# Substitutions in an antibody Fv against an excisionase family protein

## The starting design

The binder is an antibody Fv, and its target is an excisionase family DNA-binding protein from Novosphingobium, or possibly one domain of it.

Target sequence: MTYKGPDKIEPAYGDVRTTCARYGWGKTLTYELLRDQKIRAVKCGRKTLIEFASVEEYLTTLPTFGRGQAGS

Starting design: VH: EVQLQQSGPELVQPGASVKISCKTSGYNFTSYMMHWVKQSHGKSLEWIGGILPFIGLASYKQSFKDKATLTVDKSSSTAYMELNSLTSEDSAVYYCATYGPKYWGQGTLVTVSA VL: DILLTQSPAILSVSPGERVSFSCRASQSIDDDLHWFQQRINGSPRLLIEYASELESGIPSRFSGSGSGTDFTLTINSVESEDIADYYCQQDEDLPYTFGSGTKLEIK

Co-folded model of the target and the binder:
């Protein structure tokens, strides 16, 4: 059962295209993360459905950046 | 219905800074990257960068990483872009866009007067 | 950066004619190519996503085709309301990039 507040719709899974739209990266990186098991997905027939929680978990492991020359 | 409402036009002097707002409604603001796009008069569209409102994580095109700063205010579902050290090359219409980007704001004209 | 080359820069056609817009990518982007219309003083409007998927509310006279590096937007029978600039855009990799645009004029 999914709780939905007025402005909080939280789909649990999405296809690769939706994942790219949400998180702002391309298909290439998405498939690399799947192959490296950094994010999780299930197969539904021929469709790959990515678990959004696993993507968000992965994002929390990334180094801090956003200020040009400070990090790499 | 998804709406992205940008702040009004700006006339500024060289060297100044400007902060453009993009107030959103009609979708889950925190779930989708917000993109910012520059369109100079008579020229093509250029992606500046994007920010994930969920965690405030921003990415920038290399040419804009020292020019633009992207932030969000989740409580008001509003994204911001600050442009610093303005020159005439920064005069353009700036758009916010989201959902891939499928939904676009109306644009904010920034004019840097000499 | 993935370069998108649009040709021609200007298309000038009569009402009712079929017109095609070309977009070529500097490397394969699979079907991660999207088409936008921008009328004078307007914001970009998504027409086609993923090379060939027509957006809801867009007239069926618009269609898209291609994959890999060569992509085409087609208007089967041009109408006066189609006067606009047309841009392709890729989101295969960051930074997202746009083509330089093709201006459609009606004679």

H: and L: mark heavy- and light-chain residues, numbered sequentially along each chain, and residues without a prefix belong to the target. All structures and outcomes here are computed predictions, with no binding measurements behind them.

The heavy chain meets the end of a target helix. H:Y32 lies against R22, while H:M33 forms a backbone hydrogen bond with R22 and rests on Y23 and G24. In CDR-H2, H:L52 covers Y23 and L59, and H:F54 leans on E56.

The light-chain contacts are mostly polar. L:D31 forms salt bridges with R17 and K27, L:D32 with K27, and L:E53 with R17. L:Y50 lies along R17, and L:E92 hydrogen-bonds to T28.

Each round modifies the template, meaning the best design so far, and is compared with it.

## Round 1: L:L94R

Should L:L94R be made, recognition of the target is predicted to improve greatly. The leucine in CDR-L3 only grazes G24, whereas arginine hydrogen-bonds to the backbone of Y23 and G24, where the helix gives way to a loop. Carbonyls at a helix end often lack partners, so a long, positively charged donor plausibly suits this spot.

The binder also repositions, bringing H:Y32 against A21 and letting L:Y96 hydrogen-bond to the backbone of G24 and W25. This design becomes the template.

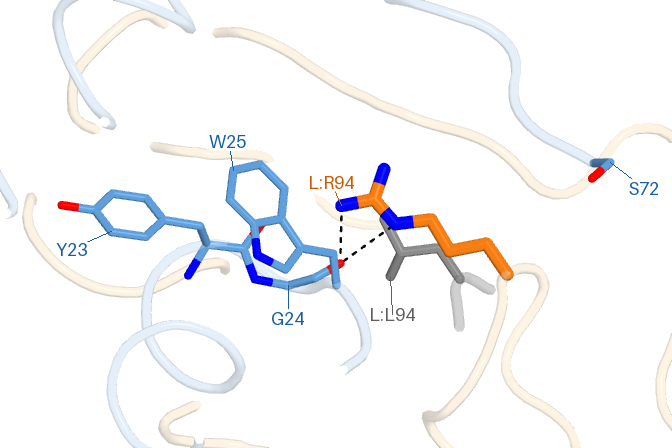
L:L94R beside target Y23, G24, W25 and S72, with the old side chain in gray, the new one in orange and target residues in blue. These views use one predicted model apiece and draw its polar contacts as dashes; a bond that most other predictions lack is treated as absent in the text.

## Round 2: L:D91S

L:D91S is predicted to stabilize the complex with the target. At this CDR-L3 position, both aspartate and serine only skim W25 and G26, and L:D32 loses its packing against K27, so the contacts do not explain the gain. One possibility is that a small neutral residue is easier to bury than a carboxylate with no partner. L:D91S is carried forward.

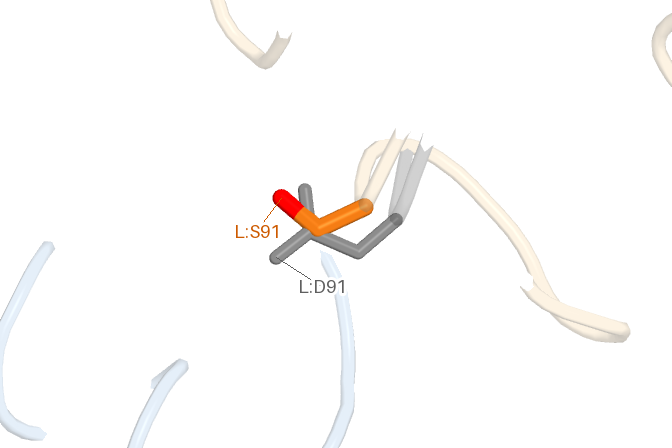
L:D91S, with no target residue near enough to be drawn.

## Round 3: H:G26D + L:Y96F

Versus the template, H:G26D + L:Y96F is expected to bind better. Position H:26 in CDR-H1 has no lasting contact with the target before or after, though nearby H:N28 loses a hydrogen bond to E10. In CDR-L3, removing the L:Y96 hydroxyl ends its bonds to the G24 and W25 backbone, and the phenylalanine ring lies against W25 as well as G24.

Nonpolar contact may serve this loop better than the hydroxyl does, but neither substitution can be credited alone. Both enter the template.

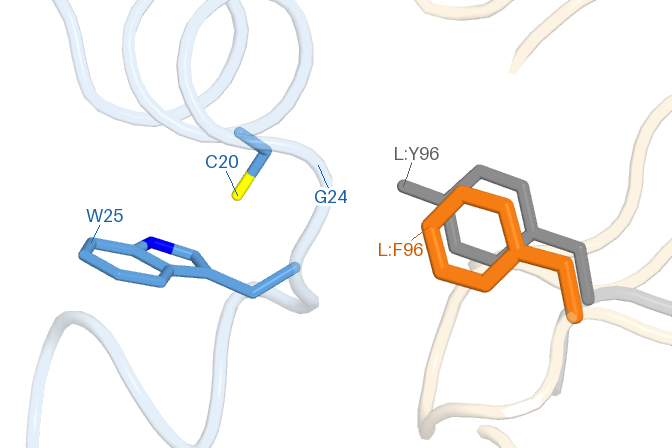
L:Y96F with target C20, G24 and W25.

## Round 4: H:Y99F + L:E53D

Predicted affinity following H:Y99F + L:E53D is essentially unchanged. Either ring at H:99, in CDR-H3, just brushes A21. L:E53 in CDR-L2 is only marginally in touch with R17 in the current template, and the shorter aspartate forms a salt bridge with it. H:N28 also regains its hydrogen bond to E10 and rests against it.

These polar gains may be too exposed to water to add much. The template stays.

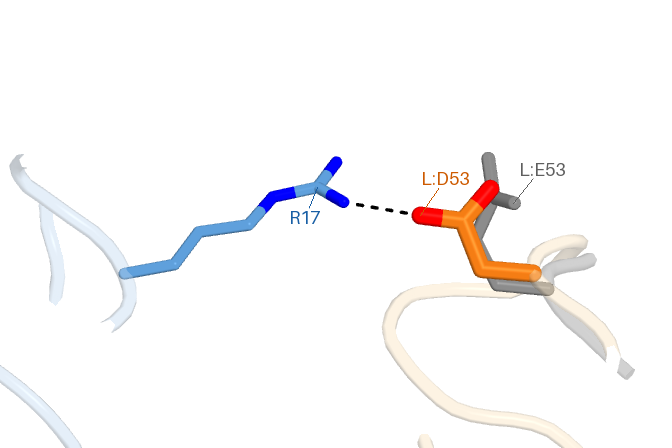
L:E53D with target R17.

## Round 5: H:Y32W

The modelled complex bearing H:Y32W is likely no different in strength from that of the template. Tryptophan keeps this CDR-H1 position's contacts with A21 and R22 and extends along the helix to T18. L:Y50 gains a hydrogen bond to the R17 backbone, and L:E53 bridges to R17.

The helix face seems to accommodate a larger ring without rewarding it, and tyrosine is retained.

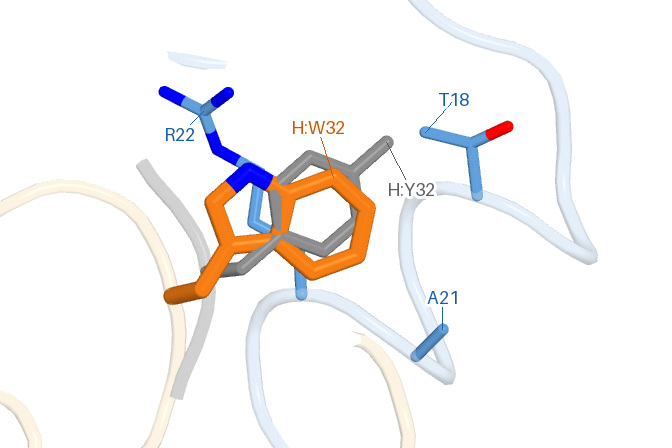
H:Y32W with target T18, A21 and R22.

## Round 6: H:F54Y + H:G100F

For the binder carrying H:F54Y + H:G100F, association is predicted to be disfavored relative to the template. H:F54 sits against E56 and L59, but tyrosine keeps only slight contact with E56, and H:L52 also comes off L59. In CDR-H3, H:G100 grazes A21, while phenylalanine finds no consistent partner. The L:E53 salt bridge to R17 appears again.

Lost cover over the hydrophobic L59 is a plausible cost, though the bulk added at H:100 could also be responsible. Neither is kept.

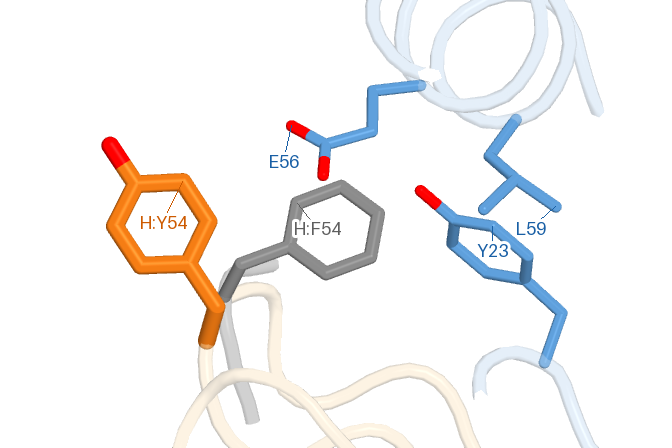
H:F54Y with target Y23, E56 and L59.

## Round 7: H:F54L + H:A58V

Should H:F54L + H:A58V be made, predicted recognition of the target continues about unaltered. Leucine at H:54 holds E56 but not L59. Further along CDR-H2, valine trades the faint contact of H:A58 with G66 for packing against Q69.

As the binder resettles, H:L52 leaves L59 and H:M33 leaves G24, but H:L57 moves onto L59. One nonpolar contact may be standing in for another. The template is unchanged.

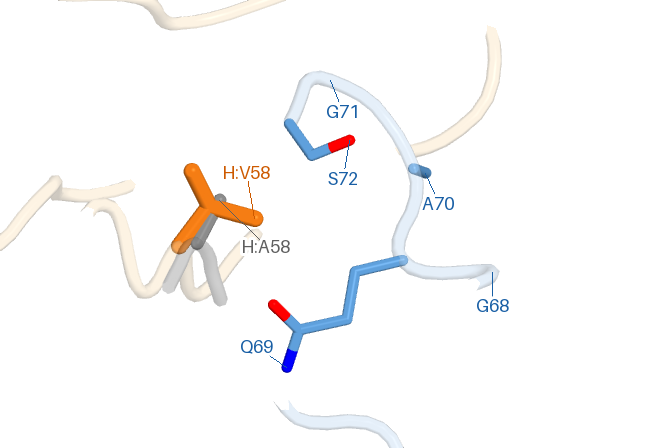
H:A58V with target G68, Q69, A70, G71 and S72.

## Round 8: H:Y99F

H:Y99F alone is predicted to leave the complex about as stable as before. The ring still only brushes A21, and H:N28 gains contact with E10. Separated from its round 4 partner, this substitution suggests that the H:99 hydroxyl contributes little. It is not adopted.

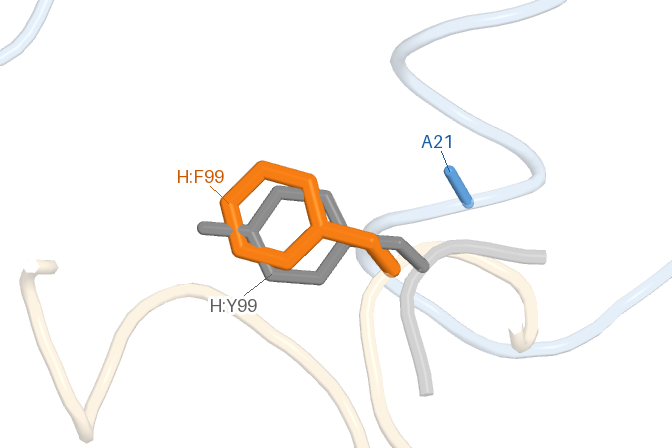
H:Y99F with target A21.

## Round 9: H:S31T + L:R94Y

Versus the template, H:S31T + L:R94Y is expected to bind far worse. In CDR-H1, H:S31 hydrogen-bonds to E10, whereas threonine lies against R22 instead. Tyrosine at L:94 rests on G24 and bonds to its backbone, but gives up the bond to Y23 and the positive charge.

L:E53 bridges to R17 without rescuing the design. Both substitutions remove a polar contact, so the loss cannot be assigned to one, and both are discarded.

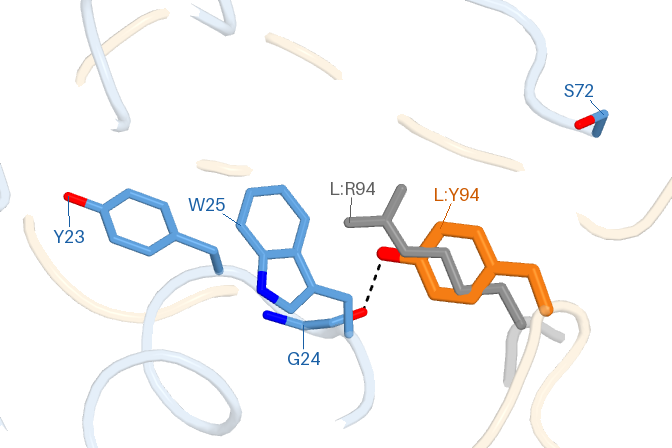
L:R94Y with target Y23, G24, W25 and S72.

## Round 10: H:Y32D + L:Y50I

Computed affinity following H:Y32D + L:Y50I turns out much lower. Aspartate at H:32 still touches R22 but loses A21, and it forms no salt bridge despite the neighboring arginine. Isoleucine at L:50, in CDR-L2, stays against R17.

The binder shifts, with H:F54 leaving E56 and L59 and H:L52 leaving L59, although H:L57 moves onto it. Flat aromatic rings suit the faces of arginine side chains, and removing both may unseat the interface. The template keeps its tyrosines.

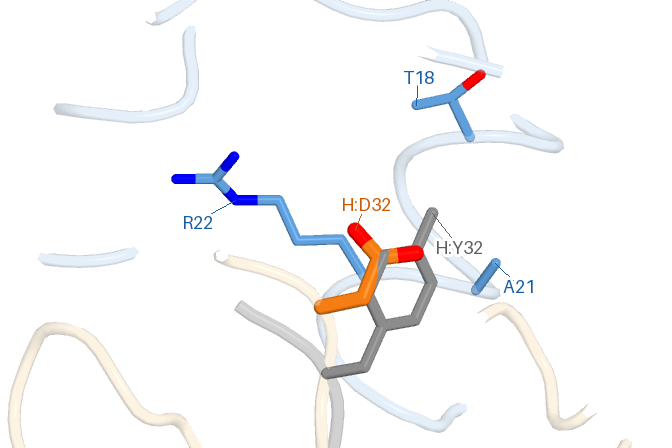
H:Y32D with target T18, A21 and R22.

## Round 11: H:F54H + L:R94D

The modelled complex bearing H:F54H + L:R94D is likely looser than that of the template. Histidine at H:54 stays against E56 and adds a hydrogen bond to it, but loses L59. Aspartate at L:94 cannot donate hydrogen bonds to the Y23 and G24 carbonyls and is left loosely near R67 and G68.

The binding orientation changes, L:F96 loses W25, and L:E53 bridges to R17. The new polar contacts apparently fail to repay these losses, and the pair is dropped.

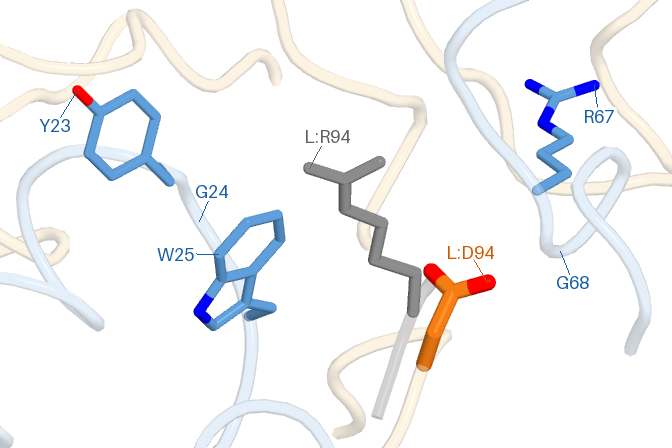
L:R94D with target Y23, G24, W25, R67 and G68.

## Round 12: H:L57R + L:R94Q

For the binder carrying H:L57R + L:R94Q, predicted association is less favorable than for the template. H:L57 in CDR-H2 lightly touches L59, L62 and T64, while arginine lies along L62 and bonds to the P63 backbone. Glutamine at L:94 keeps the bond to G24 but not to Y23.

L:E92 gains a backbone bond with G26 and L:E53 bridges to R17, yet H:L52 and H:F54 both leave L59. Uncovering L59, weakening the hold on the helix end, or both could explain the result. The template stands.

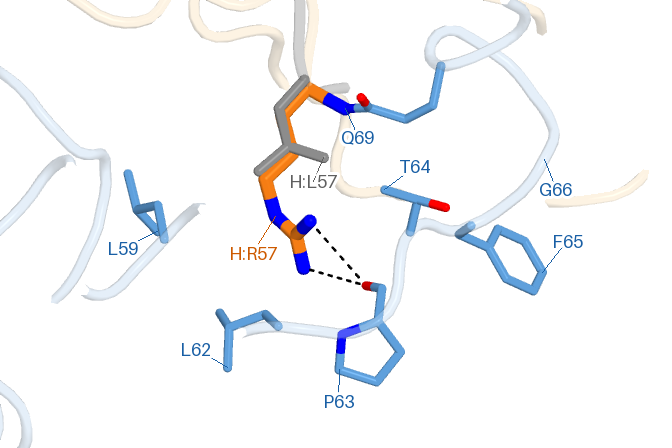
H:L57R with target L59, L62, P63, T64, F65, G66 and Q69.

## Round 13: H:Y27A + H:Y99H

Should H:Y27A + H:Y99H be made, recognition of the target is expected to stay much the same. Alanine removes the contact between H:Y27 in CDR-H1 and K8, which lies in a loop near the target's N-terminus. Histidine at H:99 skims A21 just as tyrosine does. Both positions appear peripheral, and neither substitution is taken up.

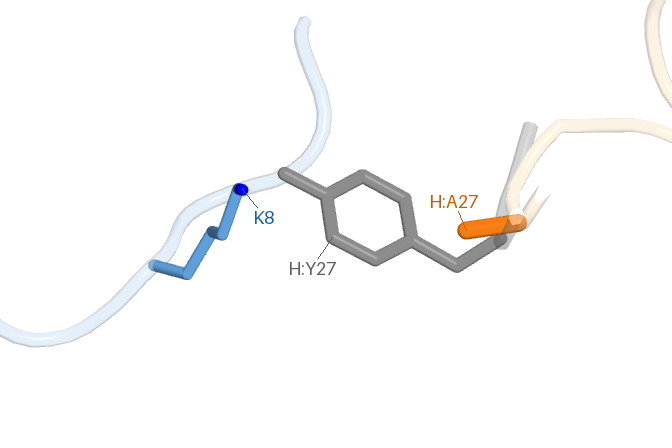
H:Y27A with target K8.

## Round 14: L:R94M + L:F96Y

L:R94M + L:F96Y is predicted to destabilize the complex. Methionine is long enough to lie against G24, but its side chain cannot replace arginine's hydrogen bonds. Tyrosine at L:96 bonds to the G24 backbone and stays against that residue while losing W25. L:E53 again bridges to R17.

The result fits the gains of rounds 1 and 3, without showing which loss matters more here. L:R94 and L:F96 remain.

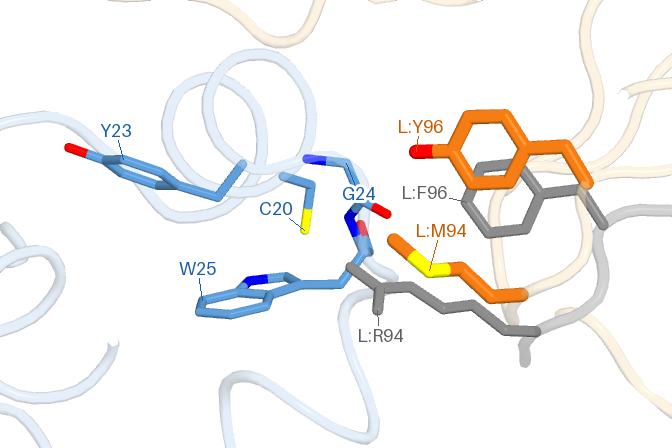
L:R94M + L:F96Y with target C20, Y23, G24 and W25.

## Round 15: L:E53D

Versus the template, L:E53D is predicted to bind about equally well. Aspartate turns the marginal contact with R17 into a salt bridge, as in round 4. A bridge from L:53 accompanies both neutral and poorer designs, which suggests it has little influence, perhaps because L:D31 already pairs with R17. Glutamate is retained.

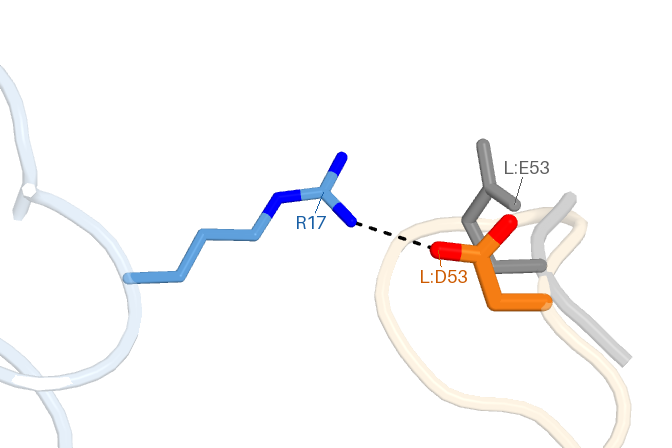
L:E53D with target R17.

## The best design

The best design is the round 3 template, carrying H:G26D, L:D91S, L:L94R and L:Y96F. It is predicted to bind far better than the starting design, and its interface is modelled with confidence.

Its sequence: VH: EVQLQQSGPELVQPGASVKISCKTSDYNFTSYMMHWVKQSHGKSLEWIGGILPFIGLASYKQSFKDKATLTVDKSSSTAYMELNSLTSEDSAVYYCATYGPKYWGQGTLVTVSA VL: DILLTQSPAILSVSPGERVSFSCRASQSIDDDLHWFQQRINGSPRLLIEYASELESGIPSRFSGSGSGTDFTLTINSVESEDIADYYCQQSEDRPFTFGSGTKLEIK

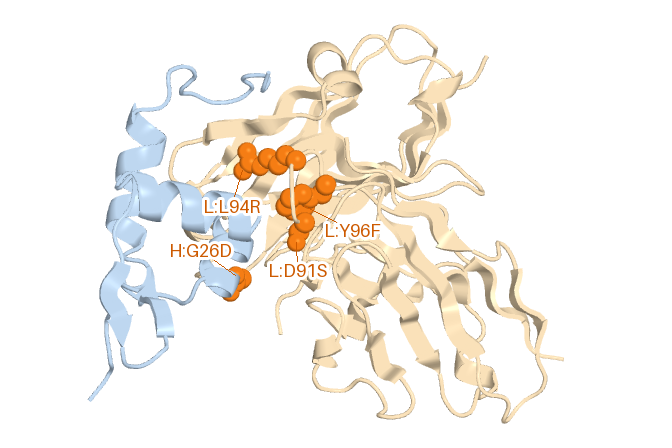
The whole final complex, with the target in pale blue, the binder in pale orange and side chains that differ from the start as orange spheres.

## What this target wants from a binder

The predictions most clearly favor arginine at L:94, donating hydrogen bonds to the Y23 and G24 backbone. Every design that replaces it fares worse, although each also carries another substitution. Nearby, they favor neutral serine over aspartate at L:91, whose backbone bonds with G26 in the best design. With less certainty, they favor phenylalanine at L:96 against G24 and W25.

Around this center, the favored design keeps aromatic rings at H:32 and L:50 against R22 and R17, H:M33 on the helix end, and H:S31 bonded to E10. Nonpolar H:L52, H:F54 and H:I55 cover L59. Acidic L:D30, L:D31 and L:D32 meet K27, with L:D31 also reaching R17, and L:E92 bonds to T28.

The predictions argue against giving up L:R94, removing the H:32 and L:50 rings together, and probably against polar substitutions that uncover L59. The changes tried at H:27, H:99 and L:53 make little difference, and an added salt bridge or hydrogen bond does not by itself signal a better design.